# Fitting a minibinder to a bacterial methyltransferase

A tryptophan sits on a helix of the target, in a patch it shares with two phenylalanines, a tyrosine, a leucine and a proline. Charged side chains border this largely hydrophobic site. The protein is bacterial 3-demethylubiquinone-9 3-O-methyltransferase, an enzyme of ubiquinone biosynthesis, and its partner here is a 77-residue minibinder. Every structure and outcome described below is a computational prediction, and none has been measured.

Target sequence: MRQRVFSWRGGRRERPIGPGRGRACLQPSRRDRLARRGGRGADPRRAGRRRESGGPVSDTLPRVEGLAEHAKYERLVEHSPDVWWAATGPFVGLHQLNTARVDYFRGVFGGFRGKRALDVGCGGGILAEALAREGAIVTGLDPSEKSLAVARRHAAEGGLRIDYRVGAAEQLATWDMQPPFDLVFAVDVLEHVDDLGRTLEGIAVTLRPGGGLGFLTHNRTPAAFLQLIWREEYVEHTMPEGFHEFRRFLSPKELRAALDAEGLAVQEMKGMVRADESGRRALADDLSVTYLGWARKR

Starting binder: DTEEDDEIFKKLMKLAEKFKDNNKDDDDDDDDDNEKIVKKIKFLMKKLPKKYQKAFLEFIEDYFDDDNEDDIEFLRQ

Predicted structure:
């Protein structure tokens, strides 16, 4: 295997080890719990350290630079236990994005009802729950135990049954998932894996022949750096500094080649852009920042 | 000034893109233009706070080709 679009070069020392431990405790909004707890105990920091309103957004978000990719998500959940589903915070944009990407995938796959779907890198369950609400039989895979604890609780509160499993995307090929999936989704995950080639190999093995992969990731362009890293992390502070690493972004050409090498034929790619200042997302022909698409397993 | 820094960053991104587009040609005439572009990049980058200079250099190290290591090193200085 040549080191090309599949290898993570340089700086990639932290290999995620699937957390492999039990469920974190369930929680409602952390802010509400802290406000109502009353039992501050003998914590010497409580008088001077509790939940003061912060300064600029970057002062309230943890630094994540240099962490393994899954650890960035763990740090965010530790800092803000409701981060995945909160009405404000760094993942609000993912909820806005989810509406548009679900609409796209529903169209290209002819709906989800009765289909076995795997959500690779499912995080707090944003896509997985949308698929399940539309009748898919969903399995979610994520290396962050803390994110999955949130995902399991939120799904249970919504009356959804989703099979959430802890594990790294690179280990997917070693799982005995029978029967194979009709659909696999890899959204906001491919730029975070340690070994893209092994991840795509596992996706291909997991899909049935003729099955569909839906994907979404970020292009490696100056426009993507400006919008997703510079503005969000350094100017607006809506994301932690160090959350995205530009070297991990994937050009459409690189992704198409990597998918084709695993027998996944790209059928379409579209850009995903901000439609207005409200944060609403729309499809476009411009792939320079965020793009999505689908591939069919031969 | 945050707005001034943002405008400088936008100009830097356009210059970096132009530099890379010129390198796609095998036309040696681009070497002189690219030297001017790299000098302009350094001039604008140095107007930014050091934190932002580091962010831009990390972008350049990943965006430019391996054949441009001399230009990258010039920018690091």

The binder meets the site with helices 1 and 3. Helix 1 lies against the target's Trp230, Phe225 and Leu226, helix 3 reaches from its Tyr234 to its Phe246 and Arg247, and both touch its Pro222. Each design makes one change to the template, meaning the best design so far, and is compared with it.

## Where both helices meet the target's Pro222

M13Y, in helix 1, scores far below the template. The binder's Met13 nestles against the target's Pro222, Phe225 and Leu226, whereas the tyrosine version cannot be placed reliably. A rigid, bulky ring probably fails to fit a space that flexible methionine can follow.

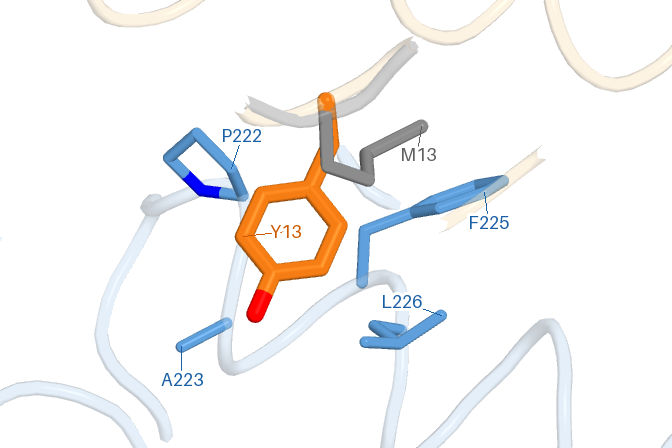
M13Y overlaid on the template's pose, with the old side chain in gray, the new one in orange, and target residues Pro222, Phe225 and Leu226 in blue. The close-ups each come from a single predicted structure, whose polar contacts are dashed; the text goes by what most predictions agree on, which may be fewer bonds.

In helix 3, F59V also lands far below the template. The binder's Phe59 touches the target's Pro222, Phe225 and Phe246, and with valine no convincing complex emerges. The short, branched side chain is likely unable to span that ring-lined surface.

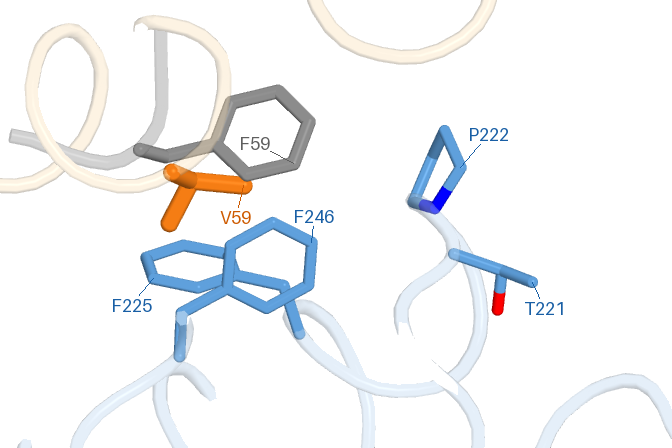
F59V on the template's pose, beside target residues Pro222, Phe225 and Phe246.

Y63F removes a hydroxyl one turn along the helix and scores below the template. The binder's Tyr63 rests on the target's Pro222. Phenylalanine keeps that contact and adds the target's Phe246, but the binder shifts and its Met13 loses the target's Leu226. That loss may outweigh the gain.

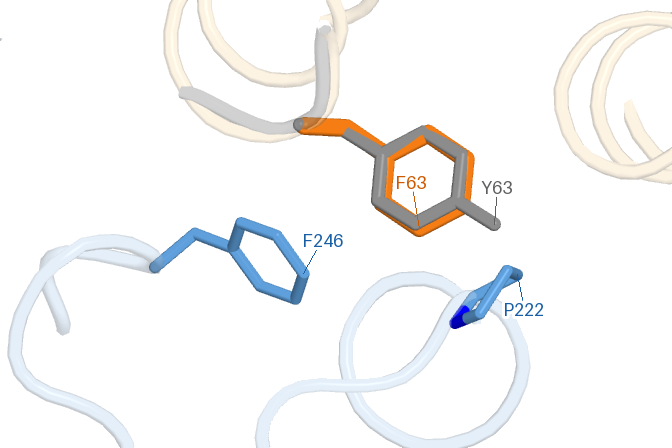
Y63F near target residues Pro222 and Phe246, with the old binder overlaid on the new pose.

With F59L, the design scores far below the template. Leucine is hydrophobic, yet the prediction finds no dependable pose once the ring facing the target's Pro222, Phe225 and Phe246 is gone. Taken with valine, this suggests that the position needs the size and flat face of an aromatic side chain.

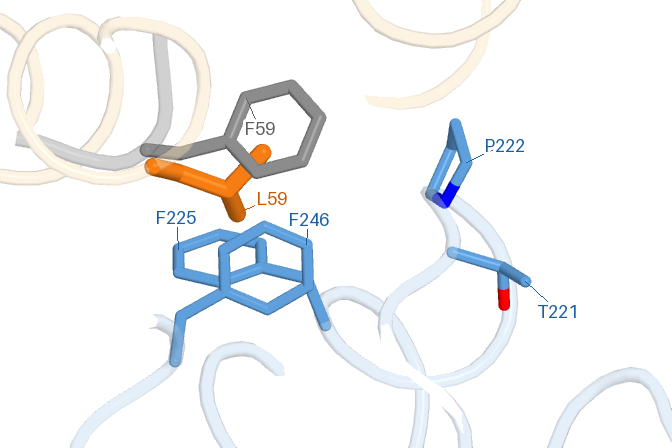
F59L on the template's pose, among target residues Pro222, Phe225 and Phe246.

Y63A comes in far below the template, which is still the starting binder. Alanine removes the ring that lay on the target's Pro222, and the binder's placement becomes uncertain. In this background, losing the whole ring appears to cost more than losing its hydroxyl.

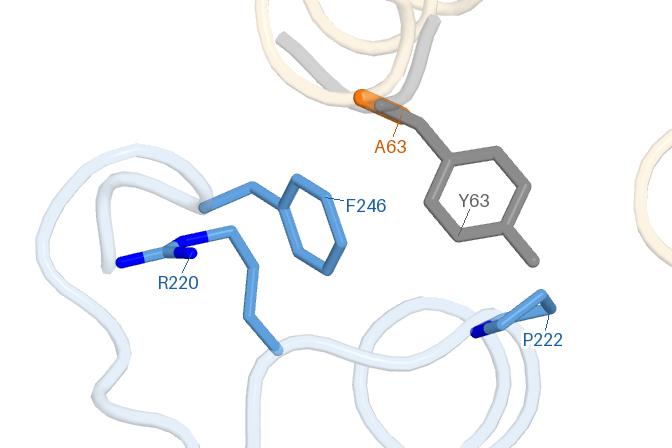
Y63A on the template's pose, with target residues Arg220, Pro222 and Phe246.

## Helix 3 beside the target's Phe246 and Arg247

D62H scores above the template and takes its place. Aspartate and histidine both lie against the target's Phe246 and Arg247, so the partners stay the same although the pose shifts. Histidine's ring may offer a better surface to the phenyl ring and to arginine's flat guanidinium group, but the contacts alone do not establish why it helps.

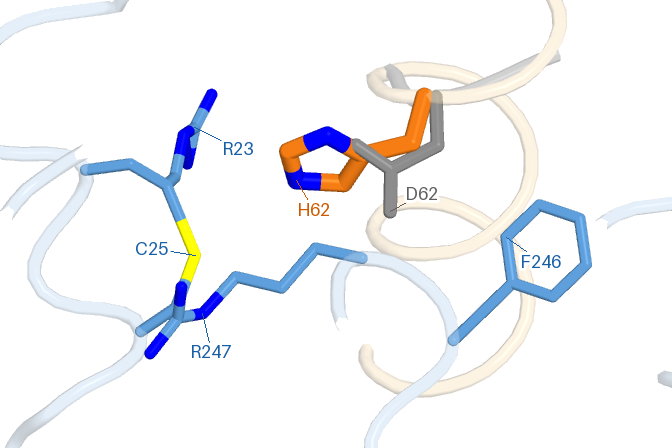
D62H beside target residues Phe246 and Arg247, with the old binder overlaid on the new pose.

Repeated with His62 present, Y63F scores far below the new template. Either ring contacts the target's Pro222. The binder shifts, and its Tyr52 gains a hydrogen bond to the backbone of the target's Tyr234. Tyrosine is thus preferred at position 63 in both backgrounds, though no identified contact of its hydroxyl explains this.

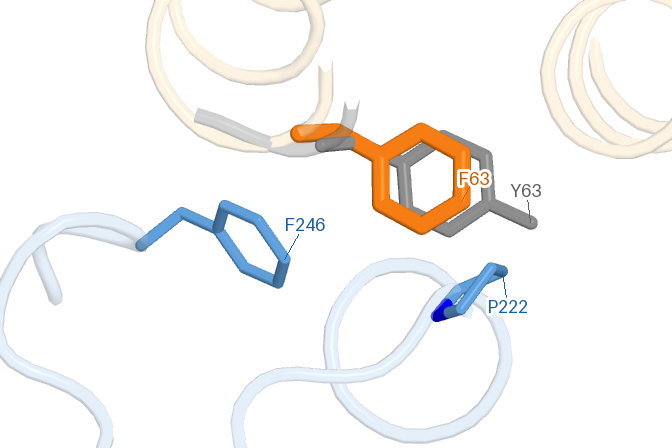
Y63F with target residues Pro222 and Phe246.

E61W, also in helix 3, falls far below the template. Neither the binder's Glu61 nor the tryptophan holds a consistent contact with the target, yet the pose moves. The effect may be indirect, arising from the exchange of a charge for a large hydrophobic group.

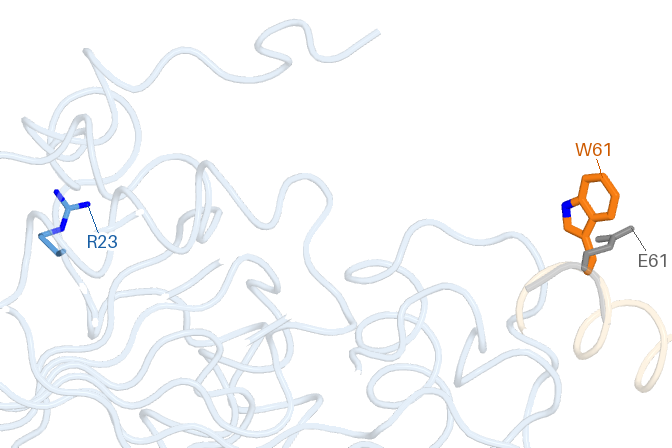
E61W with the target's Arg23.

H62Q puts the design far below the template. Glutamine still meets the target's Phe246 and Arg247, but the binder resettles. Its Tyr52 gains the backbone hydrogen bond to the target's Tyr234, its Met13 leaves the target's Leu226, and its Glu58 approaches the target's similarly charged Glu65. Histidine outscoring both aspartate and glutamine suggests that its ring matters, beyond simply removing a negative charge.

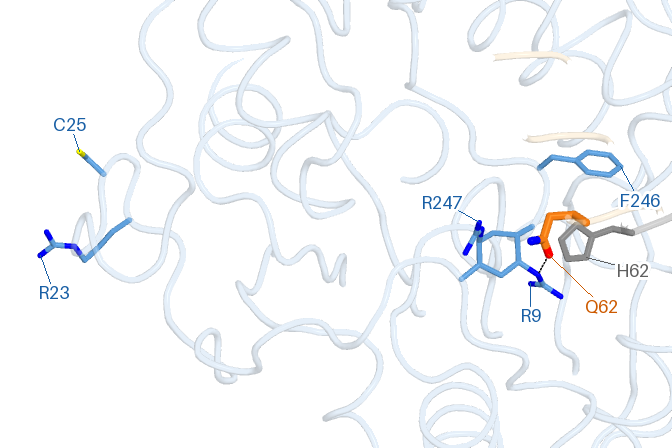
H62Q with target residues Arg9, Arg23, Cys25, Phe246 and Arg247.

F59V, now made alongside His62, again scores far below the template. The packing against the target's Pro222, Phe225 and Phe246 gives way to an unresolved pose. The nearby histidine apparently cannot make up for the missing phenyl ring.

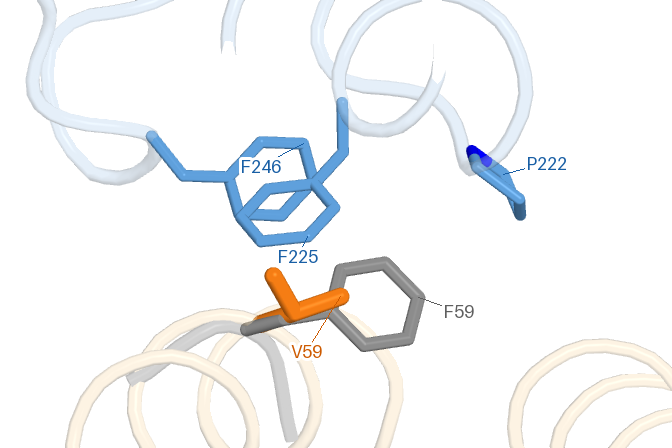
F59V overlaid on the template's pose, facing target residues Pro222, Phe225 and Phe246.

## Helix 1 at the target's Trp230, and the flank of helix 3

Back in helix 1, F9L scores below the template. The binder's Phe9 lies against the target's Phe225 and Trp230, and leucine keeps Trp230 but trades Phe225 for Leu226. The pose shifts, adding the hydrogen bond from the binder's Tyr52 to the backbone of the target's Tyr234. Leucine may lack the reach to hold both aromatic partners.

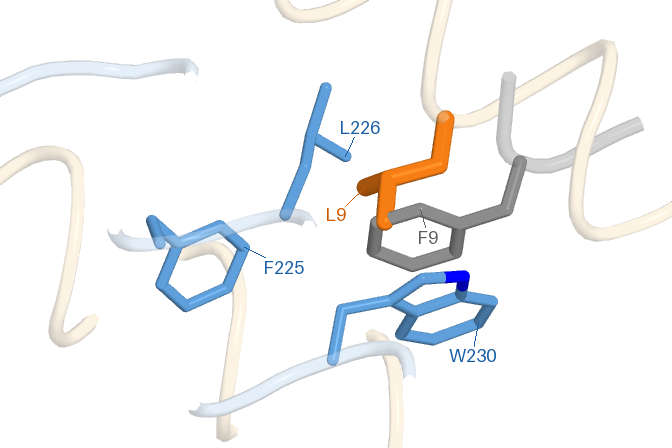
F9L with target residues Phe225, Leu226 and Trp230.

E58F, on the flank of helix 3, scores far below the template. The binder's Glu58 only grazes the target's Glu245, Phe246 and Arg247, and phenylalanine leaves the complex without a trustworthy arrangement. This partly charged edge may suit a polar side chain better, though such faint contacts explain little.

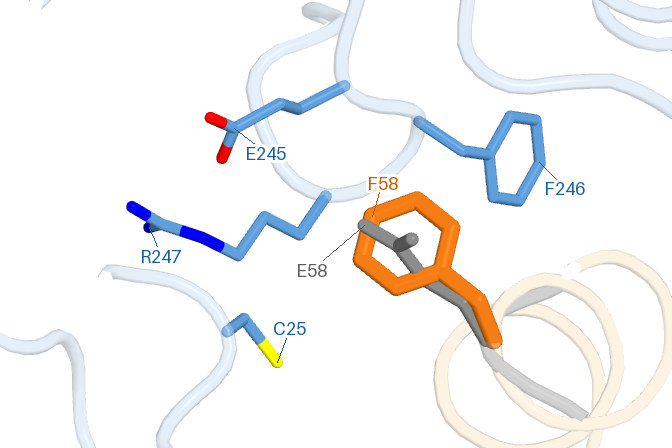
E58F on the template's pose, near target residues Glu245, Phe246 and Arg247.

F9M scores above the template and is carried forward with D62H. Methionine keeps both of phenylalanine's partners, the target's Phe225 and Trp230, while the pose adjusts. Its unbranched chain and polarizable sulfur plausibly fit the two rings better, retaining the contact that leucine loses.

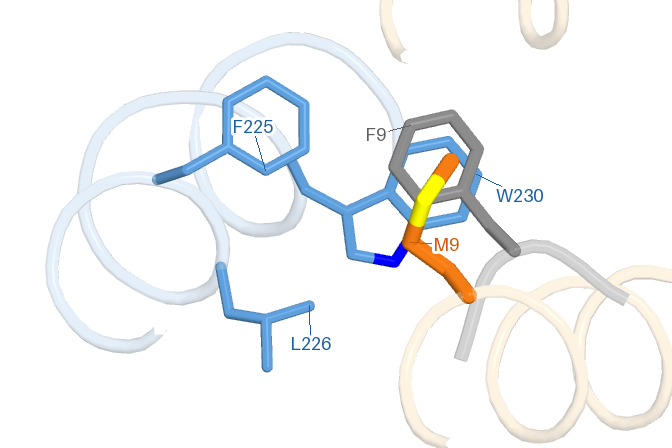
F9M with target residues Phe225, Leu226 and Trp230.

E58P ends up far below this template. Here the binder's Glu58 has no lasting target contact, while proline brushes the target's Phe246 in a different pose. Proline lacks the backbone hydrogen that a helix relies on, so it may distort helix 3 right beside the binder's Phe59.

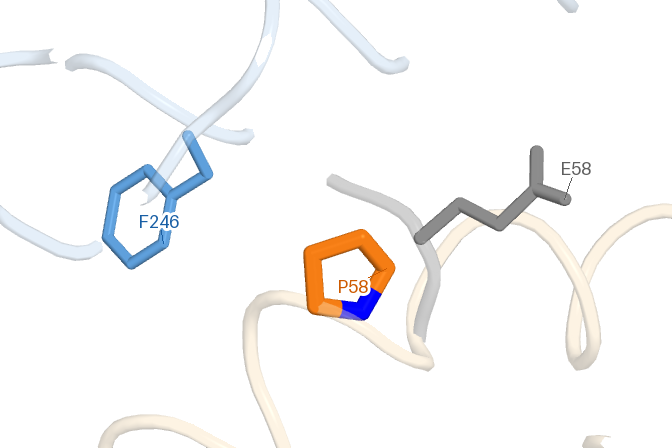
E58P near the target's Phe246, with the old binder overlaid on the new pose.

## The whole interface

The best design is F9M+D62H. It scores far above the starting binder, and its interface is predicted with confidence.

Final sequence: DTEEDDEIMKKLMKLAEKFKDNNKDDDDDDDDDNEKIVKKIKFLMKKLPKKYQKAFLEFIEHYFDDDNEDDIEFLRQ

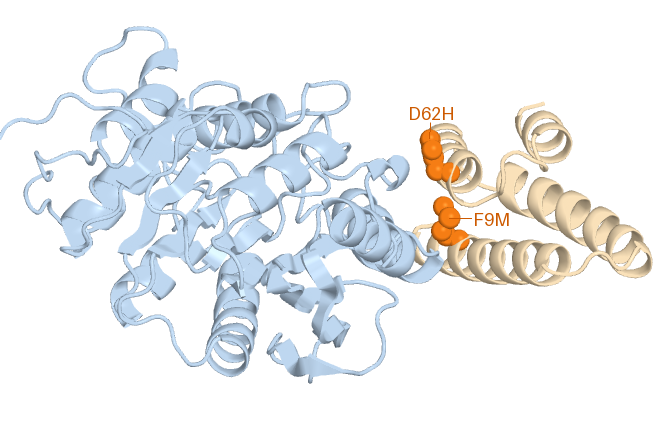
The final complex, with the target in pale blue, the binder in pale orange, and the side chains changed by F9M+D62H as orange spheres.

On binder helix 1, the predictions favor flexible hydrophobic side chains: Met9 against the target's Phe225 and Trp230, and Met13 against its Pro222, Phe225 and Leu226. On helix 3 they favor rings: Phe59 against the target's Pro222, Phe225 and Phe246, His62 against its Phe246 and Arg247, and Tyr63 against its Pro222 and Phe246.

Around this core are modelled contacts that no change tests. The binder's Asp6 hydrogen-bonds to the target's Trp230 and forms a salt bridge with its Arg231. The binder's Lys51 and Lys54 pair with the target's Glu241 and Glu65, respectively, and the binder's Tyr52 leans on the target's Trp230 and Tyr234.

Within the binder's side of the core, the predictions disfavor leucine at 9, tyrosine at 13, smaller aliphatic side chains at 59, glutamine at 62, and trimming Tyr63 even by its hydroxyl. They also favor keeping Glu58 over phenylalanine or proline, and Glu61 over tryptophan, although these positions make little or no contact with the target.